Our target is a DUF3575 domain-containing protein from Bacteroidia, possibly just one domain of it. Its site spans strands and loops, with aromatic side chains bordered by charged ones.

Here is the target: MILRHIYSHMRYLKRTFFIFILCISLSAHTQAQKTIAVKTNIPYWATASPNLGVEVAFRHKMTFELSGGYNPFEFGNDKQWKHWIIWPEARYWLNETFNGHSIGLHGVFAGFDVGGLELPFNLVPELKNRRVEGNINGIGLSYGYAWIIGNSLLLEVSAGAGYGRLKYDVFTNGDNGYKTDYGQKHYIGPTKGAISLVYLF

And here is the starting binder, a nanobody: EVQLVESGGGLVQPGGSLTLSCAASGFIFSALYMAWYRQAPGKKRELVAGINGLVIIIYMDSVKGRFTISRDNAKNSVYLQMNSLRAEDTAVYYCAATVMEGFRFRSYWGQGTLVTVSS

Here is the predicted structure of the unmutated complex.
């Protein structure tokens, strides 16, 4: 019963999202220039996290990007870094749209469920034997640089930092773990980092 | 209530083949991720193969080239073709699915099916 209600809402959201993308595309249709970019963050795939971004030009030197990724995988020994993340971002390009320097303002919205991890330099050693579930919601500023590397191909680097609210619960490891702690934090720091391959239409 | 039902386990000789099947029922959108795990006596449960709804397939190193995972999203089912079986592959094999419920990840597990590789 609850899943049927979620399914209805997801279907409505899919239709609304599709209509929104179509409207943006139609408003750009009268331009004889490339106005739509599809991108993926290459190093992000190395964490088994598929990711995709769509960026559209909607004004002179201004673009809007909606990007995100997810990792639903669970590994043995209660090891996991499950998450979903989305970045809606508005960008201003200092020279030409989709070329050179850009600055942006973005939201960051993510949910996570991580545990059983040994981080480098013994950061957060408790995570080896704990599971942390939570979310972060925030806003940030970004800088990017795009190189044209082919007829329709760009290479882009970008980085962003900002502010967010982190909410979390801490559990013992395993499916039957019990809650041992919880909290909220103000987060200030990196919100986005990407080395992306971009295809223009 | 979501249920995962495994089938296809049994006794097979070394070098033989089996196909495991897992059907999910009781809901819903397609699972974000479906996987096969195994647990041999006295050992921890380990991931054998996993597949998401797009393009990512993961195998443990010892089964690469021998096992193939596939899924049928319309039936919400996942399959594991196991070839060139070895005694080390003897274990209870579990099907698992990860879904998104209320912006949280939920995992569901089957009851397991025994695979025995023995002469």
């Amino acid at each position: 019963m609850i899943l049927r209600h979620i399914y209805s809402h997801m279907r409505y959201l899919k239709r609304t999202f599709f209509i929104f993308i179509l409207c943006i595309s139609l408003s750009a249709h009268t331009q004889a220039q490339k106005t739509i970019a599809v991108k993926t963050n290459i190093p992000y795939w190395a964490t088994a996290s598929p990711n995709l971004g769509v960026e559209v030009a909607f004004r002179h030197k201004m673009t809007f990007e909606l990007s995100g990724g997810y990792n639903p995988f669970e590994f043995g020994n209660d090891k996991q870094w499950k998450h979903w993340i989305i970045w809606p971002e508005a960008r201003y390009w200092l020279n030409e749209t989709f070329n050179g320097h850009s600055i942006g303002l973005h939201g960051v919205f993510a949910g996570f469920d991580v545990g059983g991890l040994e981080l480098p330099f013994n950061l957060v050693p408790e995570l080896k034997n704990r599971r942390v579930e939570g979310n972060i919601n925030g806003i940030g500023l970004s800088y990017g640089y795009a190189w044209i590397i082919g007829n329709s191909l760009l290479l882009e680097v970008s980085a962003g930092a900002g502010y967010g609210r982190l909410k979390y619960d801490v559990f013992t490891n395993g499916d039957n773990g019990y809650k041992t702690d919880y909290g909220q934090k103000h987060y200030i720091g990196p919100t986005k980092g990407a080395i992306s391959l971009v295809y223009l239409f | 209530e979501v249920q995962l039902v495994e089938s296809g386990g049994g006794l097979v000789q070394p070098g033989g083949s089996l196909t495991l099947s897992c059907a999910a029922s009781g809901f819903i959108f397609s699972a974000l991720y479906m996987a096969w795990y195994r647990q041999a006596p006295g050992k921890k449960r380990e991931l054998v193969a996993g597949i998401n709804g797009l393009v990512i397939i993961i195998y443990m190193d010892s089964v690469k080239g021998r096992f193939t995972i596939s899924r049928d999203n319309a039936k919400n089912s996942v399959y594991l073709q196991m070839n060139s079986l070895r005694a080390e592959d003897t274990a209870v094999y579990y099907c698992a699915a990860t879904v998104m419920e209320g912006f949280r990840f939920r995992s569901y597990w089957g009851q397991g099916t025994l695979v025995t590789v023995s002469s």

Every structure and binding effect here is computed, not measured. Residues are numbered sequentially along each chain, with no antibody scheme.

We begin with asparagine in place of Ile58 and leucine in place of Phe105. Ile58, in CDR2, rests on the target's Phe73 and Phe75, while Phe105, in CDR3, lies against its Pro72, Lys82, His83 and Trp84. The variant is predicted to perform worse than the starting design. No reliable pose emerges; lost hydrophobic contact at either position could be responsible.

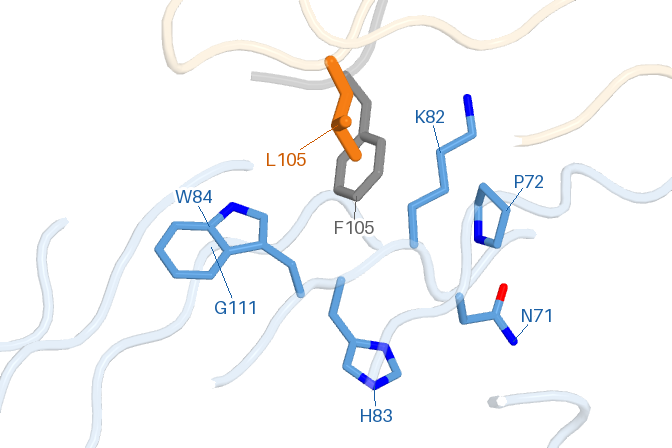
Leucine (orange) in place of Phe105 (gray), laid onto the earlier pose, with target residues including Pro72 and Trp84 in blue. Each close-up shows one of several predicted models, with close polar atoms joined by dashes; the text counts only contacts that most of the models share.

Next, leucine in place of Phe105 comes with leucine in place of Tyr33, a CDR1 residue touching the target's Pro72 and Phe73. The modelled complex is likely looser than the original. Its geometry is uncertain, and we cannot separate the effects of removing the two rings.

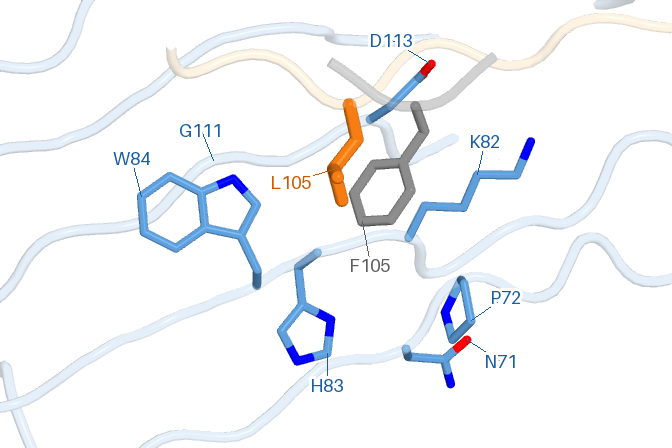
Leucine in place of Phe105, near the target's Pro72, Lys82 and Trp84.

Now take valine in place of Leu54, which leans on the target's Tyr70 from CDR2. The interaction keeps its predicted strength. The shorter valine only grazes Tyr70, suggesting that this contact matters little. We stay with the starting design.

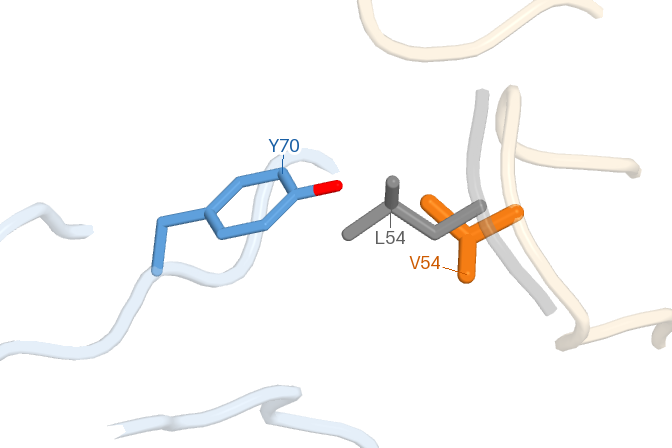
Valine in place of Leu54, beside the target's Tyr70.

What about methionine alone in place of Tyr33, over the target's Pro72 and Phe73? The expected effect on affinity is detrimental. The cost belongs to this substitution, but there is no dependable pose to explain it.

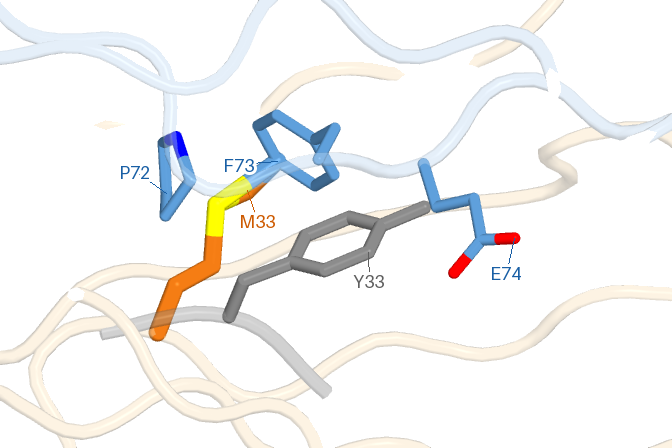
Methionine in place of Tyr33, with the target's Pro72, Phe73 and Glu74.

The next step puts valine in place of Ile58, on the target's phenylalanine pair, and glycine in place of Phe105, beside its Trp84. In the prediction, this variant fares worse than the start. It cannot be placed with confidence, though both substitutions remove nonpolar surface, a plausible cause.

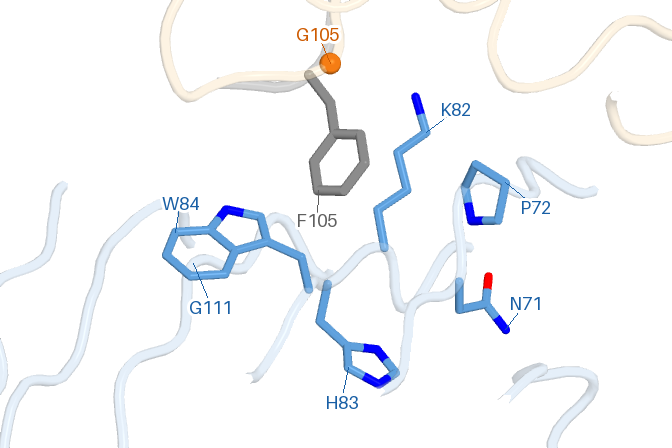
Glycine in place of Phe105, laid onto the earlier pose near the target's Lys82, His83 and Trp84.

Then comes isoleucine in place of Thr98, a CDR3 residue that just brushes the target's Pro72 and Lys82. The computed complex is likely looser than the starting one. Extra bulk or the lost hydroxyl might be the reason, but no trustworthy structure tells us.

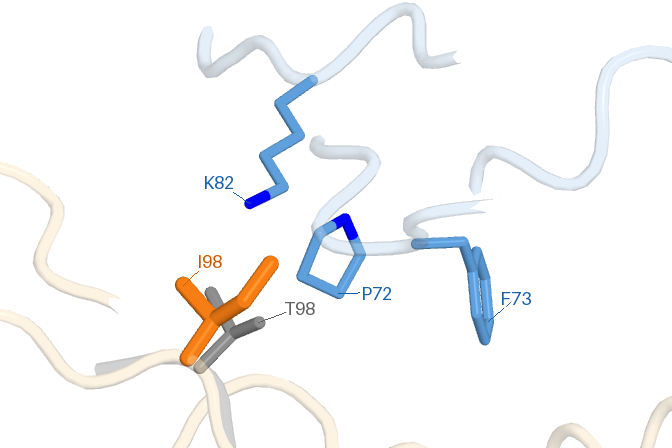
Isoleucine in place of Thr98, laid onto the earlier pose by the target's Pro72, Phe73 and Lys82.

We now pair valine in place of Ile58 with leucine in place of Phe105, changing the residues that meet the target's Phe75 and Trp84, respectively. The interaction is predicted to lose strength against the start. The pose is unresolved, but simply staying hydrophobic at both positions seems insufficient.

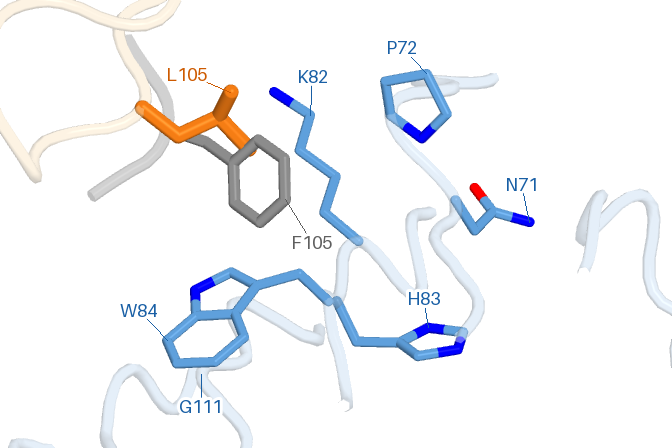
Leucine in place of Phe105, laid onto the earlier pose with the target's Pro72, His83 and Trp84.

Consider leucine in place of Tyr33 with asparagine in place of Ile58; both original residues touch the target's Phe73. The computed effect on affinity is unfavorable. No clear arrangement emerges, though a polar amide may be a poor partner for the target's phenylalanines.

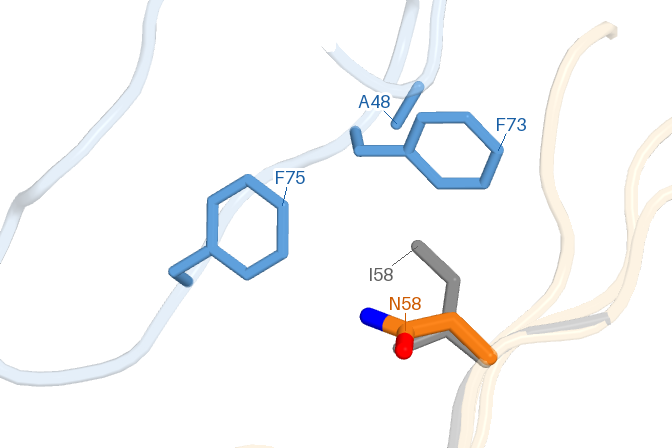
Asparagine in place of Ile58, laid onto the earlier pose near the target's Ala48, Phe73 and Phe75.

Another step combines leucine in place of Phe105 with glutamate in place of Ser107. The ring lies against the target's Lys82, and the serine hydrogen-bonds to it. This variant is expected to perform worse than the start. Its contacts are uncertain, and any attraction between glutamate and lysine apparently fails to compensate.

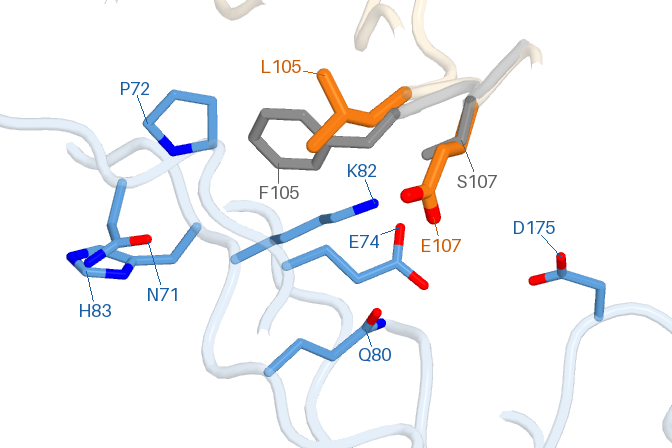
Leucine and glutamate in place of Phe105 and Ser107, near the target's Pro72, Glu74 and Lys82.

In CDR2, we put phenylalanine in place of both Asn52 and Leu54. Asn52 hydrogen-bonds to the target's Tyr70 and touches its Phe73, while Leu54 rests on that same tyrosine. The modelled complex is likely tighter than the start, and both substitutions carry forward. Phe52 lies against the target's Tyr70, Pro72 and Phe73, whereas Phe54 makes no lasting contact. The binder's Thr98 also gains contact with Pro72, and its Phe105 with Tyr70. A ring at 52 plausibly suits this aromatic patch, although the step does not isolate it.

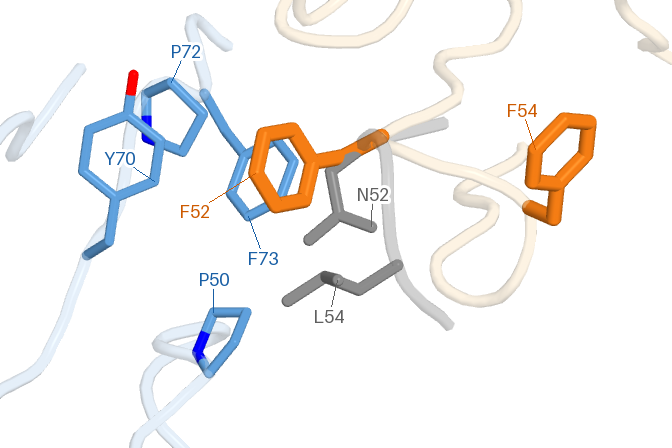
Phenylalanines in place of Asn52 and Leu54, with the target's Pro50, Tyr70, Pro72 and Phe73.

From there we try phenylalanine in place of Tyr33 and leucine in place of Phe52, both of which touch the target's Pro72 and Phe73. The interaction keeps the predicted strength of the best design so far, which stays unchanged. Phe33 retains both contacts, while Leu52 meets only the target's Tyr70. In this combination, neither the hydroxyl at 33 nor the ring at 52 appears essential.

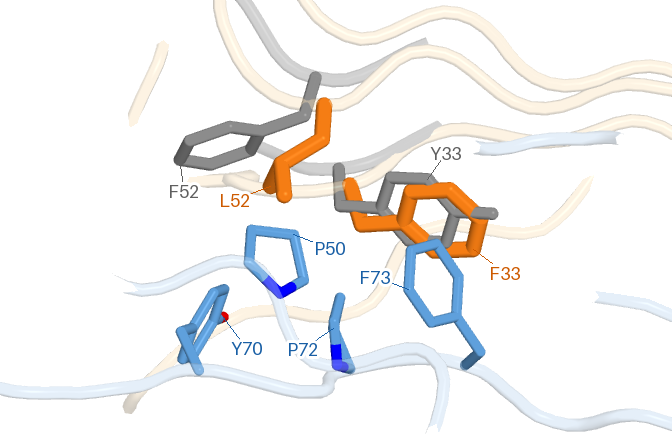
Phenylalanine and leucine in place of Tyr33 and Phe52, with the old binder laid onto the new pose by the target's Tyr70, Pro72 and Phe73.

Next is leucine in place of both Ile58, on the target's Phe73 and Phe75, and CDR3's Met100, on the target's Tyr70 and Trp84. The expected effect on affinity is beneficial, and we keep both. The leucines touch the same partners, so the contacts do not explain the gain; a subtly better fit is possible.

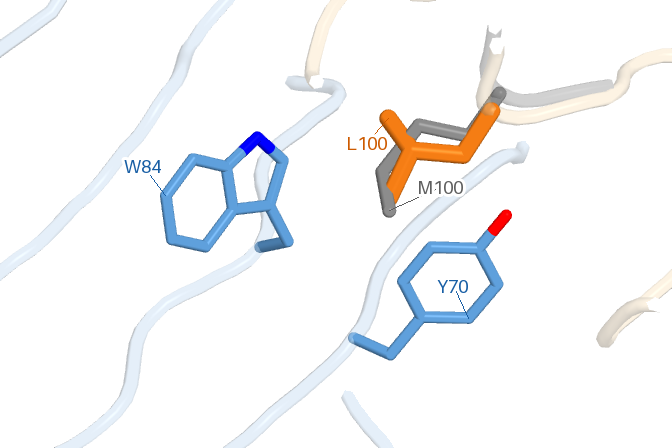
Leucine in place of Met100, beside the target's Tyr70 and Trp84.

Now we put asparagine back in place of Phe52, which touches the target's Pro50, Tyr70, Pro72 and Phe73, and methionine in place of Leu100, on its Tyr70 and Trp84. The variant is predicted to perform far worse than the best design so far. Asn52 keeps only Phe73, Met100 keeps only Trp84, and the binder's Phe105 also leaves Tyr70. Uncovering that tyrosine may outweigh new contacts from the binder's Leu32, Tyr33 and Ile56.

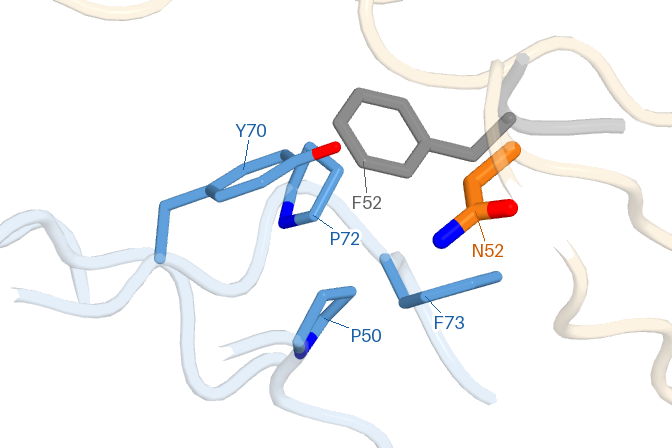
Asparagine in place of Phe52, among the target's Pro50, Tyr70, Pro72 and Phe73.

Take tryptophan in place of Tyr33, on the target's Pro72 and Phe73, with asparagine in place of Arg104, CDR3's salt-bridge partner for the target's Glu133. The computed complex is likely looser than with the best design so far. Trp33 keeps the tyrosine's partners, and the binder's Lys44 reaches the target's Asn77, but the salt bridge disappears and the binder's Phe52 loses Phe73. Lost charge pairing or crowding could each contribute.

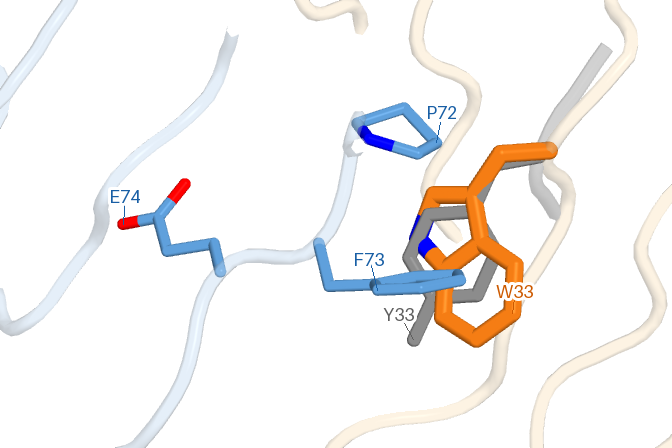
Tryptophan in place of Tyr33, near the target's Pro72, Phe73 and Glu74.

Then we put glycine in place of Tyr33, removing the side chain that meets the target's Pro72 and Phe73. The interaction gains greatly in predicted strength, and glycine carries forward. Gly33 hardly touches those residues, but the pose shifts. The binder's Leu32 now settles against the target's Tyr70 and Pro72, with a backbone hydrogen bond to Tyr70. Meanwhile, the binder's Ile56 and Leu58 lose Phe73, and its Phe105 lets go of Tyr70. Glycine probably makes room for a better seating, which the larger replacements would not offer.

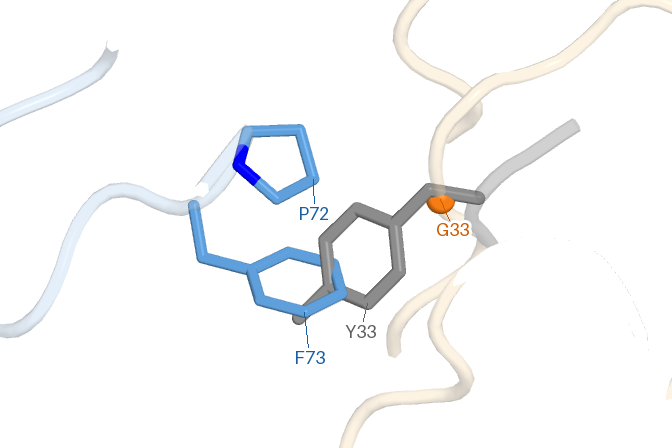
Glycine in place of Tyr33, with the old binder laid onto the new pose beside the target's Pro72 and Phe73.

The next step puts isoleucine in place of both Phe52 and Thr98. Both touch the target's Pro72, and Phe52 also reaches its Ala48, Pro50, Tyr70, Asn71 and Phe73. The expected effect on affinity is strongly detrimental. Ile98 retains Pro72, but Ile52 misses Ala48 and Asn71. The pose shifts, costing the target's Phe75 its backbone hydrogen bond with the binder's Leu47 and its contact with the binder's Met60. Either isoleucine might disturb the fit.

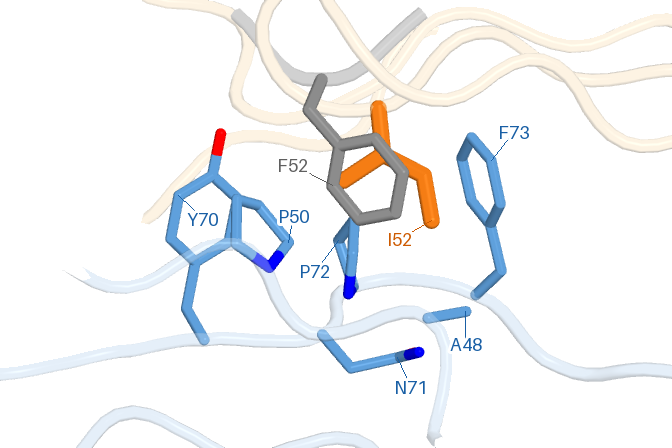
Isoleucine in place of Phe52, with target residues including Ala48, Tyr70, Asn71 and Phe73.

Consider tryptophan in place of Phe105, still against the target's Pro72, Lys82, His83 and Trp84, and methionine in place of Ser107, now only skimming that lysine. In the prediction, the variant does far worse than the best design so far. No convincing pose is found; perhaps the larger side chains overfill the space.

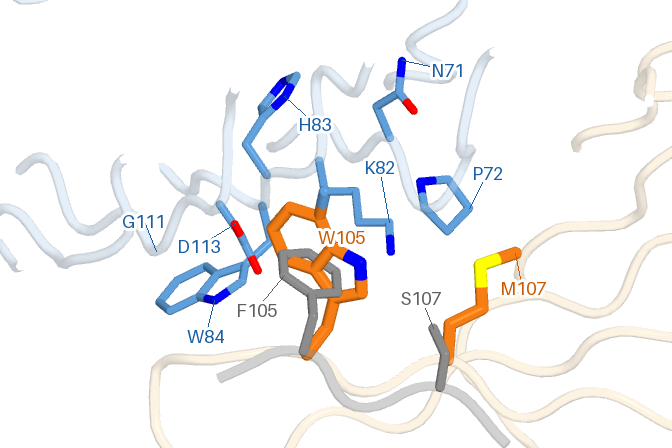
Tryptophan and methionine in place of Phe105 and Ser107, near the target's Lys82, His83 and Trp84.

We turn to tyrosine in place of Ser30, a CDR1 residue with no stable partner, and isoleucine in place of Leu100, on the target's Trp84. The modelled complex is likely about as tight as before, and neither substitution is kept. Tyr30 finds no regular contact and Ile100 still meets Trp84, which probably explains the similarity.

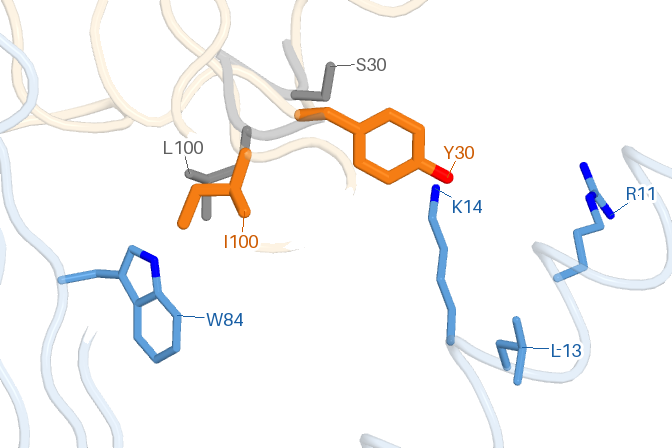
Tyrosine and isoleucine in place of Ser30 and Leu100, with the target's Arg11, Leu13, Lys14 and Trp84.

The best design overall carries Gly33, Phe52, Phe54, Leu58 and Leu100, and is predicted to bind far better than the start.

Here is its sequence: EVQLVESGGGLVQPGGSLTLSCAASGFIFSALGMAWYRQAPGKKRELVAGIFGFVIILYMDSVKGRFTISRDNAKNSVYLQMNSLRAEDTAVYYCAATVLEGFRFRSYWGQGTLVTVSS

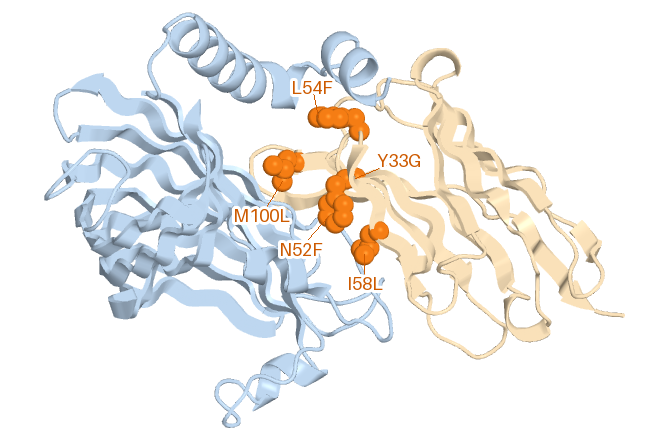
The whole final complex, with the target pale blue, the binder pale orange and side chains that differ from the start as orange spheres.

So what does this target want? The predictions favor close hydrophobic cover of its Tyr70, Pro72, Phe73, Phe75 and Trp84. On the binder, that means phenylalanine at 52, 103 and 105, leucine at 58, leucine or isoleucine at 100, and glycine at 33, apparently letting Leu32 approach. Around this core, the binder's Leu47 makes a backbone hydrogen bond, while its Lys44, Arg45 and Arg104 pair with the target's acidic residues. Binder positions 30 and 54 seem to matter little.

The predictions discourage bulk at 33 and isoleucine at 98. With less certainty, because those substitutions come in pairs, they also discourage asparagine or isoleucine at 52, asparagine or valine at 58, losing the charge at 104, and replacing Phe105 with something smaller or larger.